The starting design was a nanobody modelled against the flagellar protein FliT from Aneurinibacillus.

FliT sequence: MTEEWTNQKEKLFVEFKKQTLIQLSAVREEDTWRFSQSVAACAQLIAQINQLEVQDLDGYKNTLQQIGQDIVNMRTEISNLLPAWHEKVRRKMLQEQTSRKVKNVYEEEEYIPPIFMDKRK

Starting nanobody: QVQLAESGGGLVQAGGSLRLSCAASGRTSSIKAMGWFRQAPGKERDFVAGILVNDGSTYYADSVKGRFTITRDNYKNTLYLQMDSLKPEDTAVYYCKGNTYDPSSLEFDDVWGQGTLVTVSS

In silico complex, binder last:
């Protein structure tokens, strides 16, 4: 393995930040399809990130800590926005009586509230 | 690294009240958010209420607004759910959840308690 492969955790952090941005955009645009996809992607990335140990490289670790803080901040904003959107979808379900669009939103509830991910086996 | 333990469940008559507690232990400084979820028999697990550690912002499912109150004691690292005006449809196993991020290990984690049963009789 080259030293470039020691950056695998950074690559996963960058991708997690990207998917979290997609999730935040999906909440703001009320895009249930993109939200559902980004939730699944983030769950997979968390599992992969947690399997990798942090190496003792001072400058590198500080960079990852900042990316991690950016992710936490965005997930906090998602949590602030989601209850209103979830209520909008619930009201539309009762009004329109359509199953497919509502079904995707229910699957979001099954996977995660915005800041939480279910890791049960 | 973080462990959650719920308590306070039990049997109560409709219109009554219960207070659930969730004690957090271990690396509790890594907790960024906490919440309550519930699962009724034959149903999927539903969000009930959540609280953000950094600013104390609270969130509620529409079905519990005005009846349930989530609070957190930072000193004791304990999450509470005060449940008032209980209805039979509130019958469920209630779970405490924590989201963690540890900047020392660069790890994100979801932590769940084992659940506490709340039964509301008519």

All structures and binding effects were computed, not measured. Residues were numbered sequentially along each chain. The nanobody's CDR3 lay against the FliT helices, presenting Y101, L106 and F108 to a largely hydrophobic surface. CDR2 met FliT between T76 and P83, while the nanobody's A33, F37, K97 and N99 gathered around FliT I115 and F116. Each mutant was built on, and compared with, the best design so far, termed the parent.

The first mutant combined K32Y, N99D and L106G and was predicted to weaken binding. In the parent, L106 lay against FliT F13, V54, L64 and Q65, packing that glycine could not supply. The mutant could not be placed reliably, however, and no single swap could be assigned the loss.

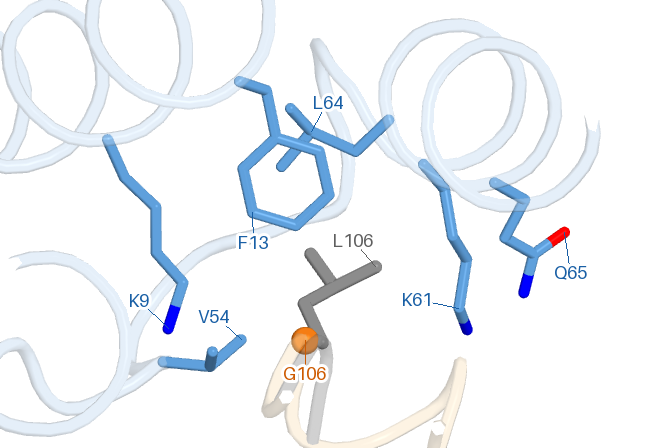
L106G near FliT F13, V54, L64 and Q65, with the old side chain in gray, the new one in orange and target residues in blue. The close-ups each come from a single predicted structure, whose polar contacts are dashed; the description keeps to bonds found in a majority of the models.

N99R, in CDR3, was computed to be unfavorable. The asparagine had hydrogen-bonded to the backbone of FliT I115 and rested against I115 and F116. A long, charged arginine plausibly fitted this hydrophobic stretch poorly, although its own position remained uncertain.

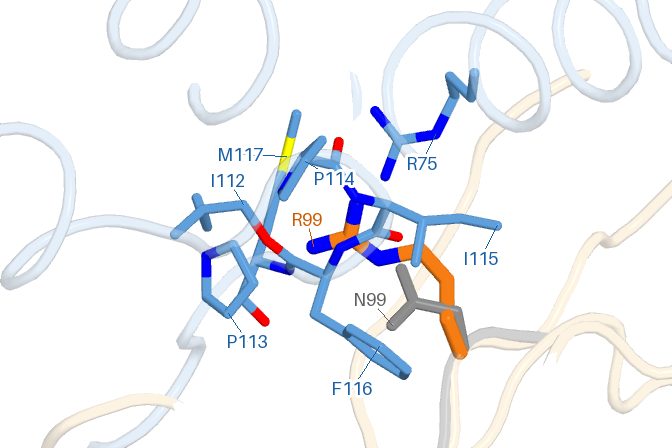
N99R laid onto the parent's pose, beside FliT I115 and F116.

Y101N gave a predicted loss. The tyrosine had covered FliT G68 and V72 while hydrogen-bonding to the backbone of Q65. No dependable pose emerged, but asparagine was probably too small and polar to replace a ring lying over the flat patch that glycine leaves on a helix.

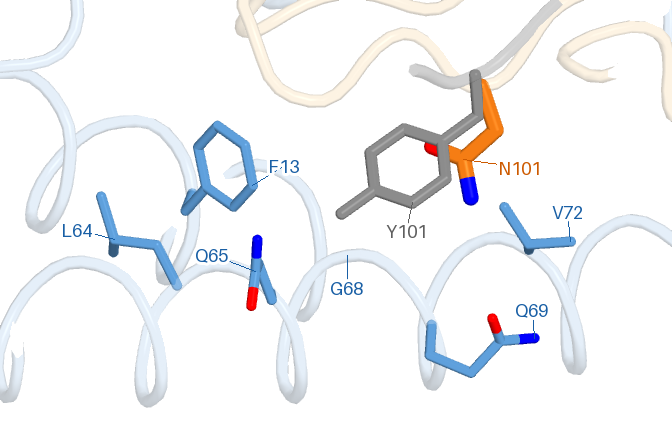
Y101N laid onto the parent's pose, with FliT Q65, G68 and V72.

K32Y alone, in CDR1, produced a large predicted gain and became the parent. Whereas lysine had only grazed FliT V72, tyrosine packed against V72 and I115 and hydrogen-bonded to R75. A neutral ring with a polar tip appeared well suited to hydrophobic residues bordered by an arginine. Elsewhere, nanobody D55 gained a hydrogen bond to FliT N80, and nanobody D109 lost its salt bridge to FliT K119. This result implicated N99D, L106G or both in the first mutant's loss.

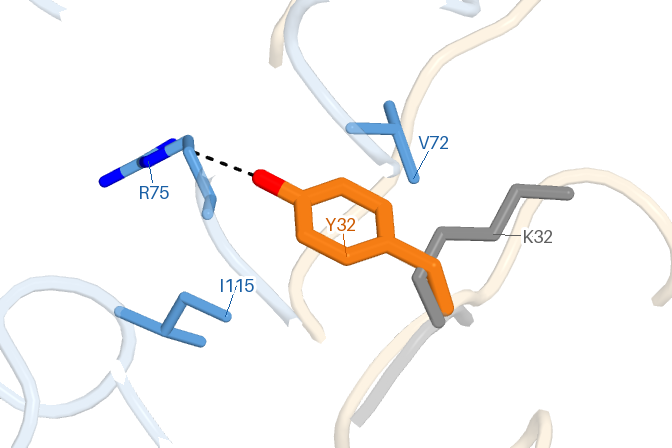
K32Y with FliT V72, R75 and I115.

Y32M was predicted to weaken binding greatly, and the model settled on no trustworthy arrangement. Methionine retained hydrophobic character but lacked the ring and hydroxyl that had engaged FliT V72, I115 and R75, suggesting that hydrophobicity alone was insufficient.

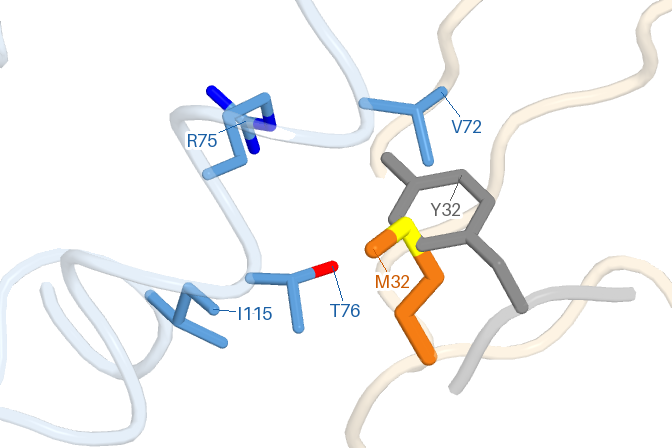
Y32M with FliT V72, R75, T76 and I115.

The CDR3 swap P103L was computed to be strongly unfavorable. Leucine kept both the backbone hydrogen bond and the packing with FliT Q65, so the local contacts did not explain the result. Proline's rigidity may have shaped the loop, since nanobody L106 lost its contact with FliT F13.

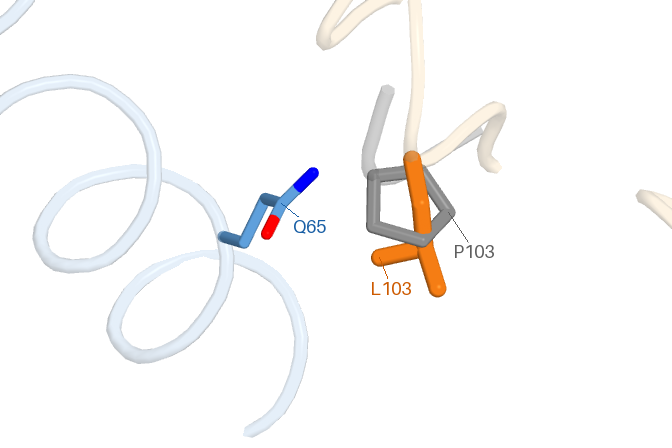
P103L beside FliT Q65.

A predicted loss followed from Y32R. Arginine still lay against FliT V72 but gave up the contact with I115 and the hydrogen bond to R75, and hydrogen bonds to FliT N80 and K61 disappeared elsewhere. Like the original lysine, it may have been disfavored as a positive charge near FliT R75.

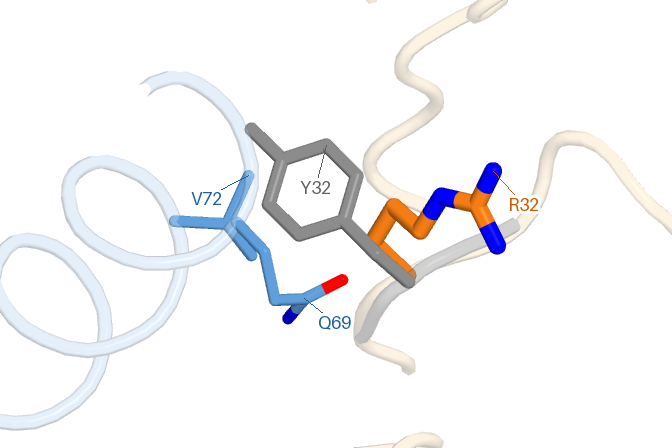
Y32R with FliT Q69 and V72, the parent laid onto the mutant's pose.

I51V, in CDR2, left predicted binding essentially unchanged and was not kept. Both side chains merely brushed FliT F116, so removing a methyl group presumably mattered little. A new contact between nanobody R45 and FliT R120 brought no evident benefit.

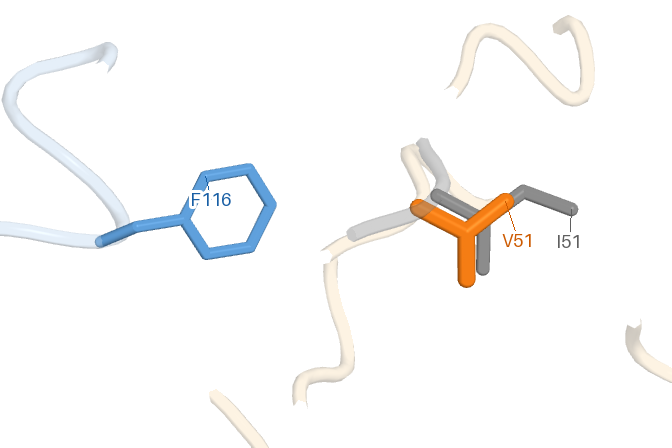
I51V near FliT F116.

Together, N99Y, Y101H and F108Q caused a large predicted loss, with no reliable model of the complex. The parent's F108 sat among FliT F13, F16, I46, G68, I71 and V72, a nonpolar environment likely to suit glutamine poorly. The other swaps altered residues that hydrogen-bonded to the FliT backbone at I115 and Q65, so the effects could not be separated.

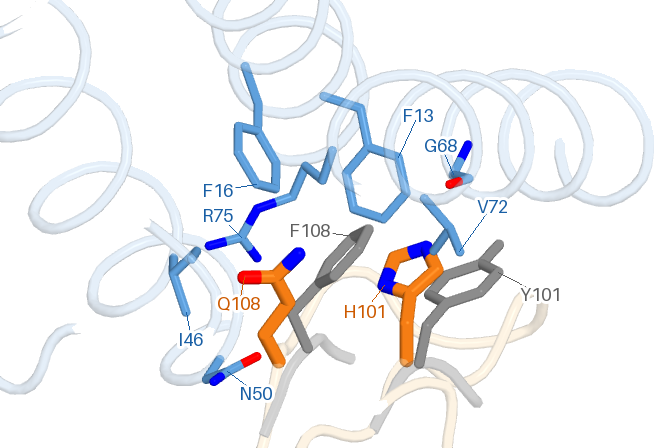
F108Q and Y101H laid onto the parent's pose, with FliT F13, F16, I46, G68 and V72.

S105P was computed to be highly unfavorable. The serine made only glancing contact with FliT K9 and V54 in the parent, too little to explain the effect, and the mutant's placement was uncertain. Proline restricts the backbone and removes its amide hydrogen, which may have distorted the loop next to nanobody L106.

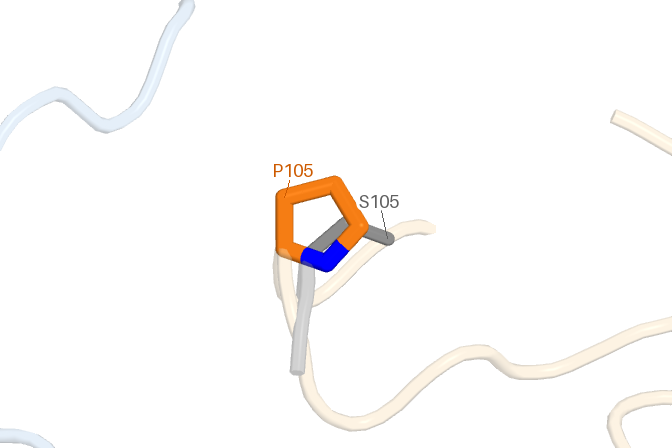
S105P, with no FliT residue close enough to be drawn.

L52N, in CDR2, was predicted to strengthen binding and was carried forward. Leucine had rested on FliT S79, whereas asparagine only skimmed T76. The nanobody shifted: its Y32 left FliT I115, its A33 and F37 left FliT F116, its E107 met FliT N50, and its D62 came against FliT E87 despite their like charges. A polar residue may have suited this polar helix face, but the contacts did not clearly account for the gain.

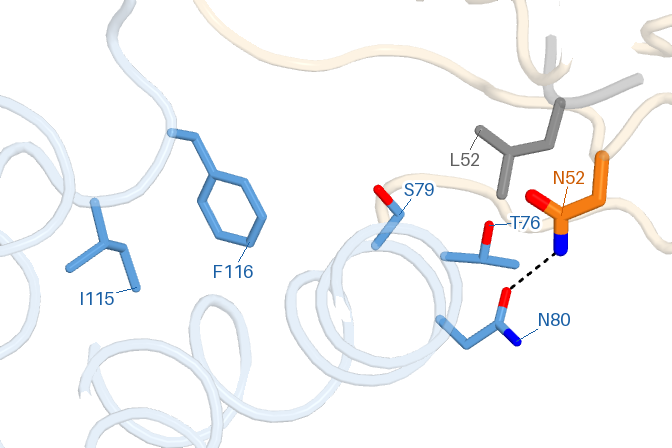
L52N with FliT T76, S79 and N80.

D110S, in CDR3, brought a large predicted loss. The aspartate had formed a salt bridge with FliT R75, while serine instead hydrogen-bonded to FliT D118 in a shifted pose. Renewed packing against FliT I115 and F116 did not compensate, suggesting that the charge pair helped anchor the parent's arrangement.

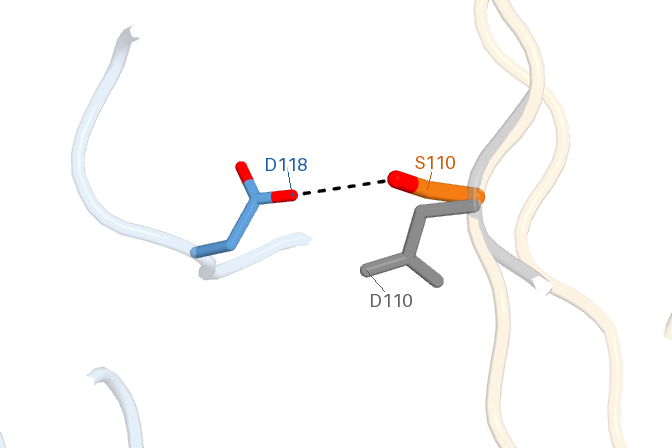
D110S with FliT D118, the parent laid onto the mutant's pose.

The combination of A33N, S105Y and E107T was computed to be favorable and became the parent. N33 lightly touched FliT S79, where alanine had no consistent partner. Y105 preserved the backbone hydrogen bond that serine had made to FliT K9 in the preceding parent, and T107 preserved the packing against FliT N50. These nearly unchanged contacts neither explained the gain nor singled out a swap.

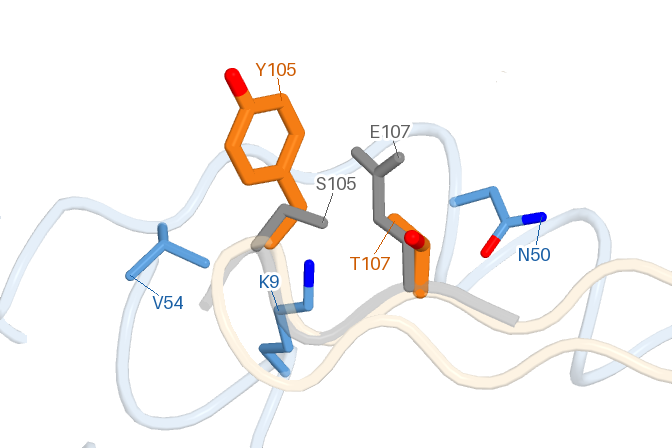
S105Y and E107T with FliT K9, N50 and V54.

The charge reversal K97E, at the base of CDR3, was predicted to weaken binding sharply. Lysine by then had no stable contact with the target. Glutamate formed a salt bridge with FliT R90, but the pose moved and nanobody Y105 lost its backbone hydrogen bond to FliT K9. The new pairing may have drawn the nanobody out of a better arrangement.

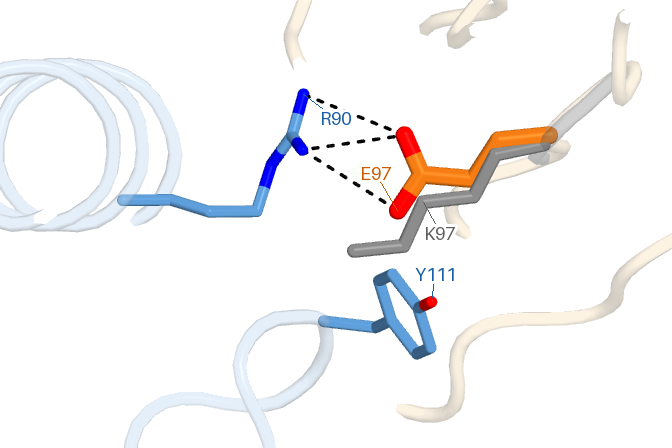
K97E with FliT R90 and Y111, the parent laid onto the mutant's pose.

N33Q, in CDR1, was computed to be about neutral, so asparagine stayed. The longer amide turned a light contact with FliT S79 into a hydrogen bond, and nanobody N52 gained one to FliT N80. Such bonds may have done little more than replace bonds to water.

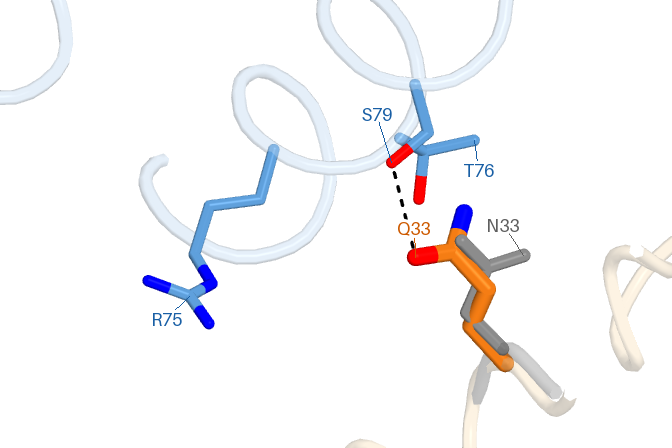
N33Q with FliT R75, T76 and S79.

Y101T resulted in a large predicted loss. Threonine still touched FliT V72 but no longer covered G68 or bonded to the Q65 backbone. Nanobody P103 and S104 also lost their backbone hydrogen bonds to FliT Q65 and K61, and new contacts elsewhere did not offset this. Together with Y101N, this suggested that the tyrosine both filled the surface and positioned the loop.

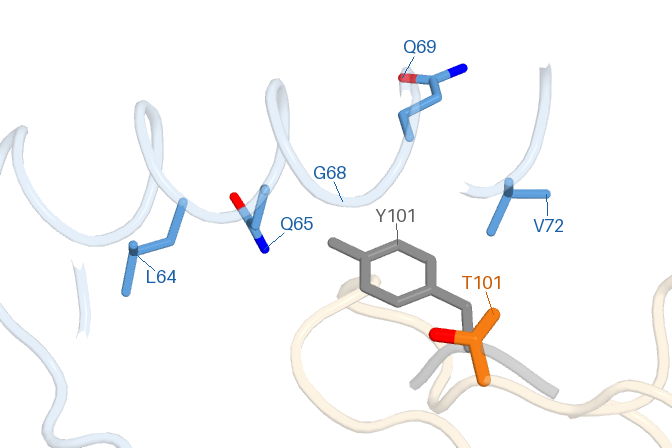
Y101T with FliT Q65, G68 and V72.

The best design overall carried K32Y, A33N, L52N, S105Y and E107T. Its interface was modelled with confidence, and it represented a large predicted gain over the start.

Final nanobody: QVQLAESGGGLVQAGGSLRLSCAASGRTSSIYNMGWFRQAPGKERDFVAGINVNDGSTYYADSVKGRFTITRDNYKNTLYLQMDSLKPEDTAVYYCKGNTYDPSYLTFDDVWGQGTLVTVSS

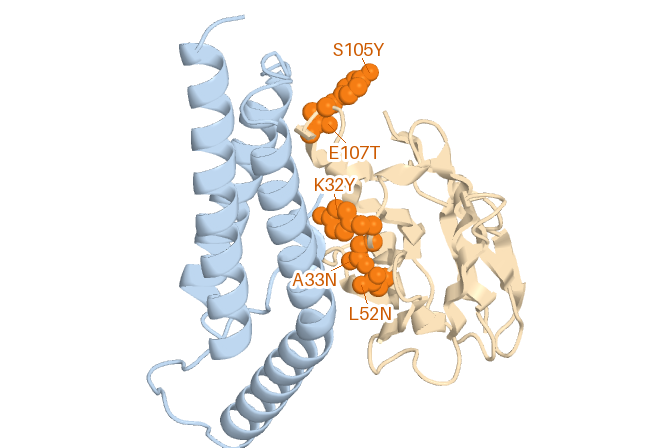
The final complex, with FliT in pale blue, the nanobody in pale orange and the side chains that differ from the start as orange spheres.

Taken together, the predictions favored a binder with large hydrophobic CDR3 side chains against the FliT helices: tyrosine at 101 over FliT G68 and V72, leucine at 106 against FliT F13, V54 and L64, and phenylalanine at 108 among FliT F13, F16, I46 and I71. Positions 106 and 108 were changed only in combinations, so their importance was inferred mainly from contacts. Around this core, the models preferred tyrosine at 32 and aspartate at 110, both engaging FliT R75, along with proline at 103 and asparagine over leucine at 52. Nanobody positions 33 and 51 tolerated conservative swaps. The predictions disfavored small polar residues at 101, methionine or a positive charge at 32, arginine at 99, proline at 105, glutamate at 97 and removal of the charge at 110.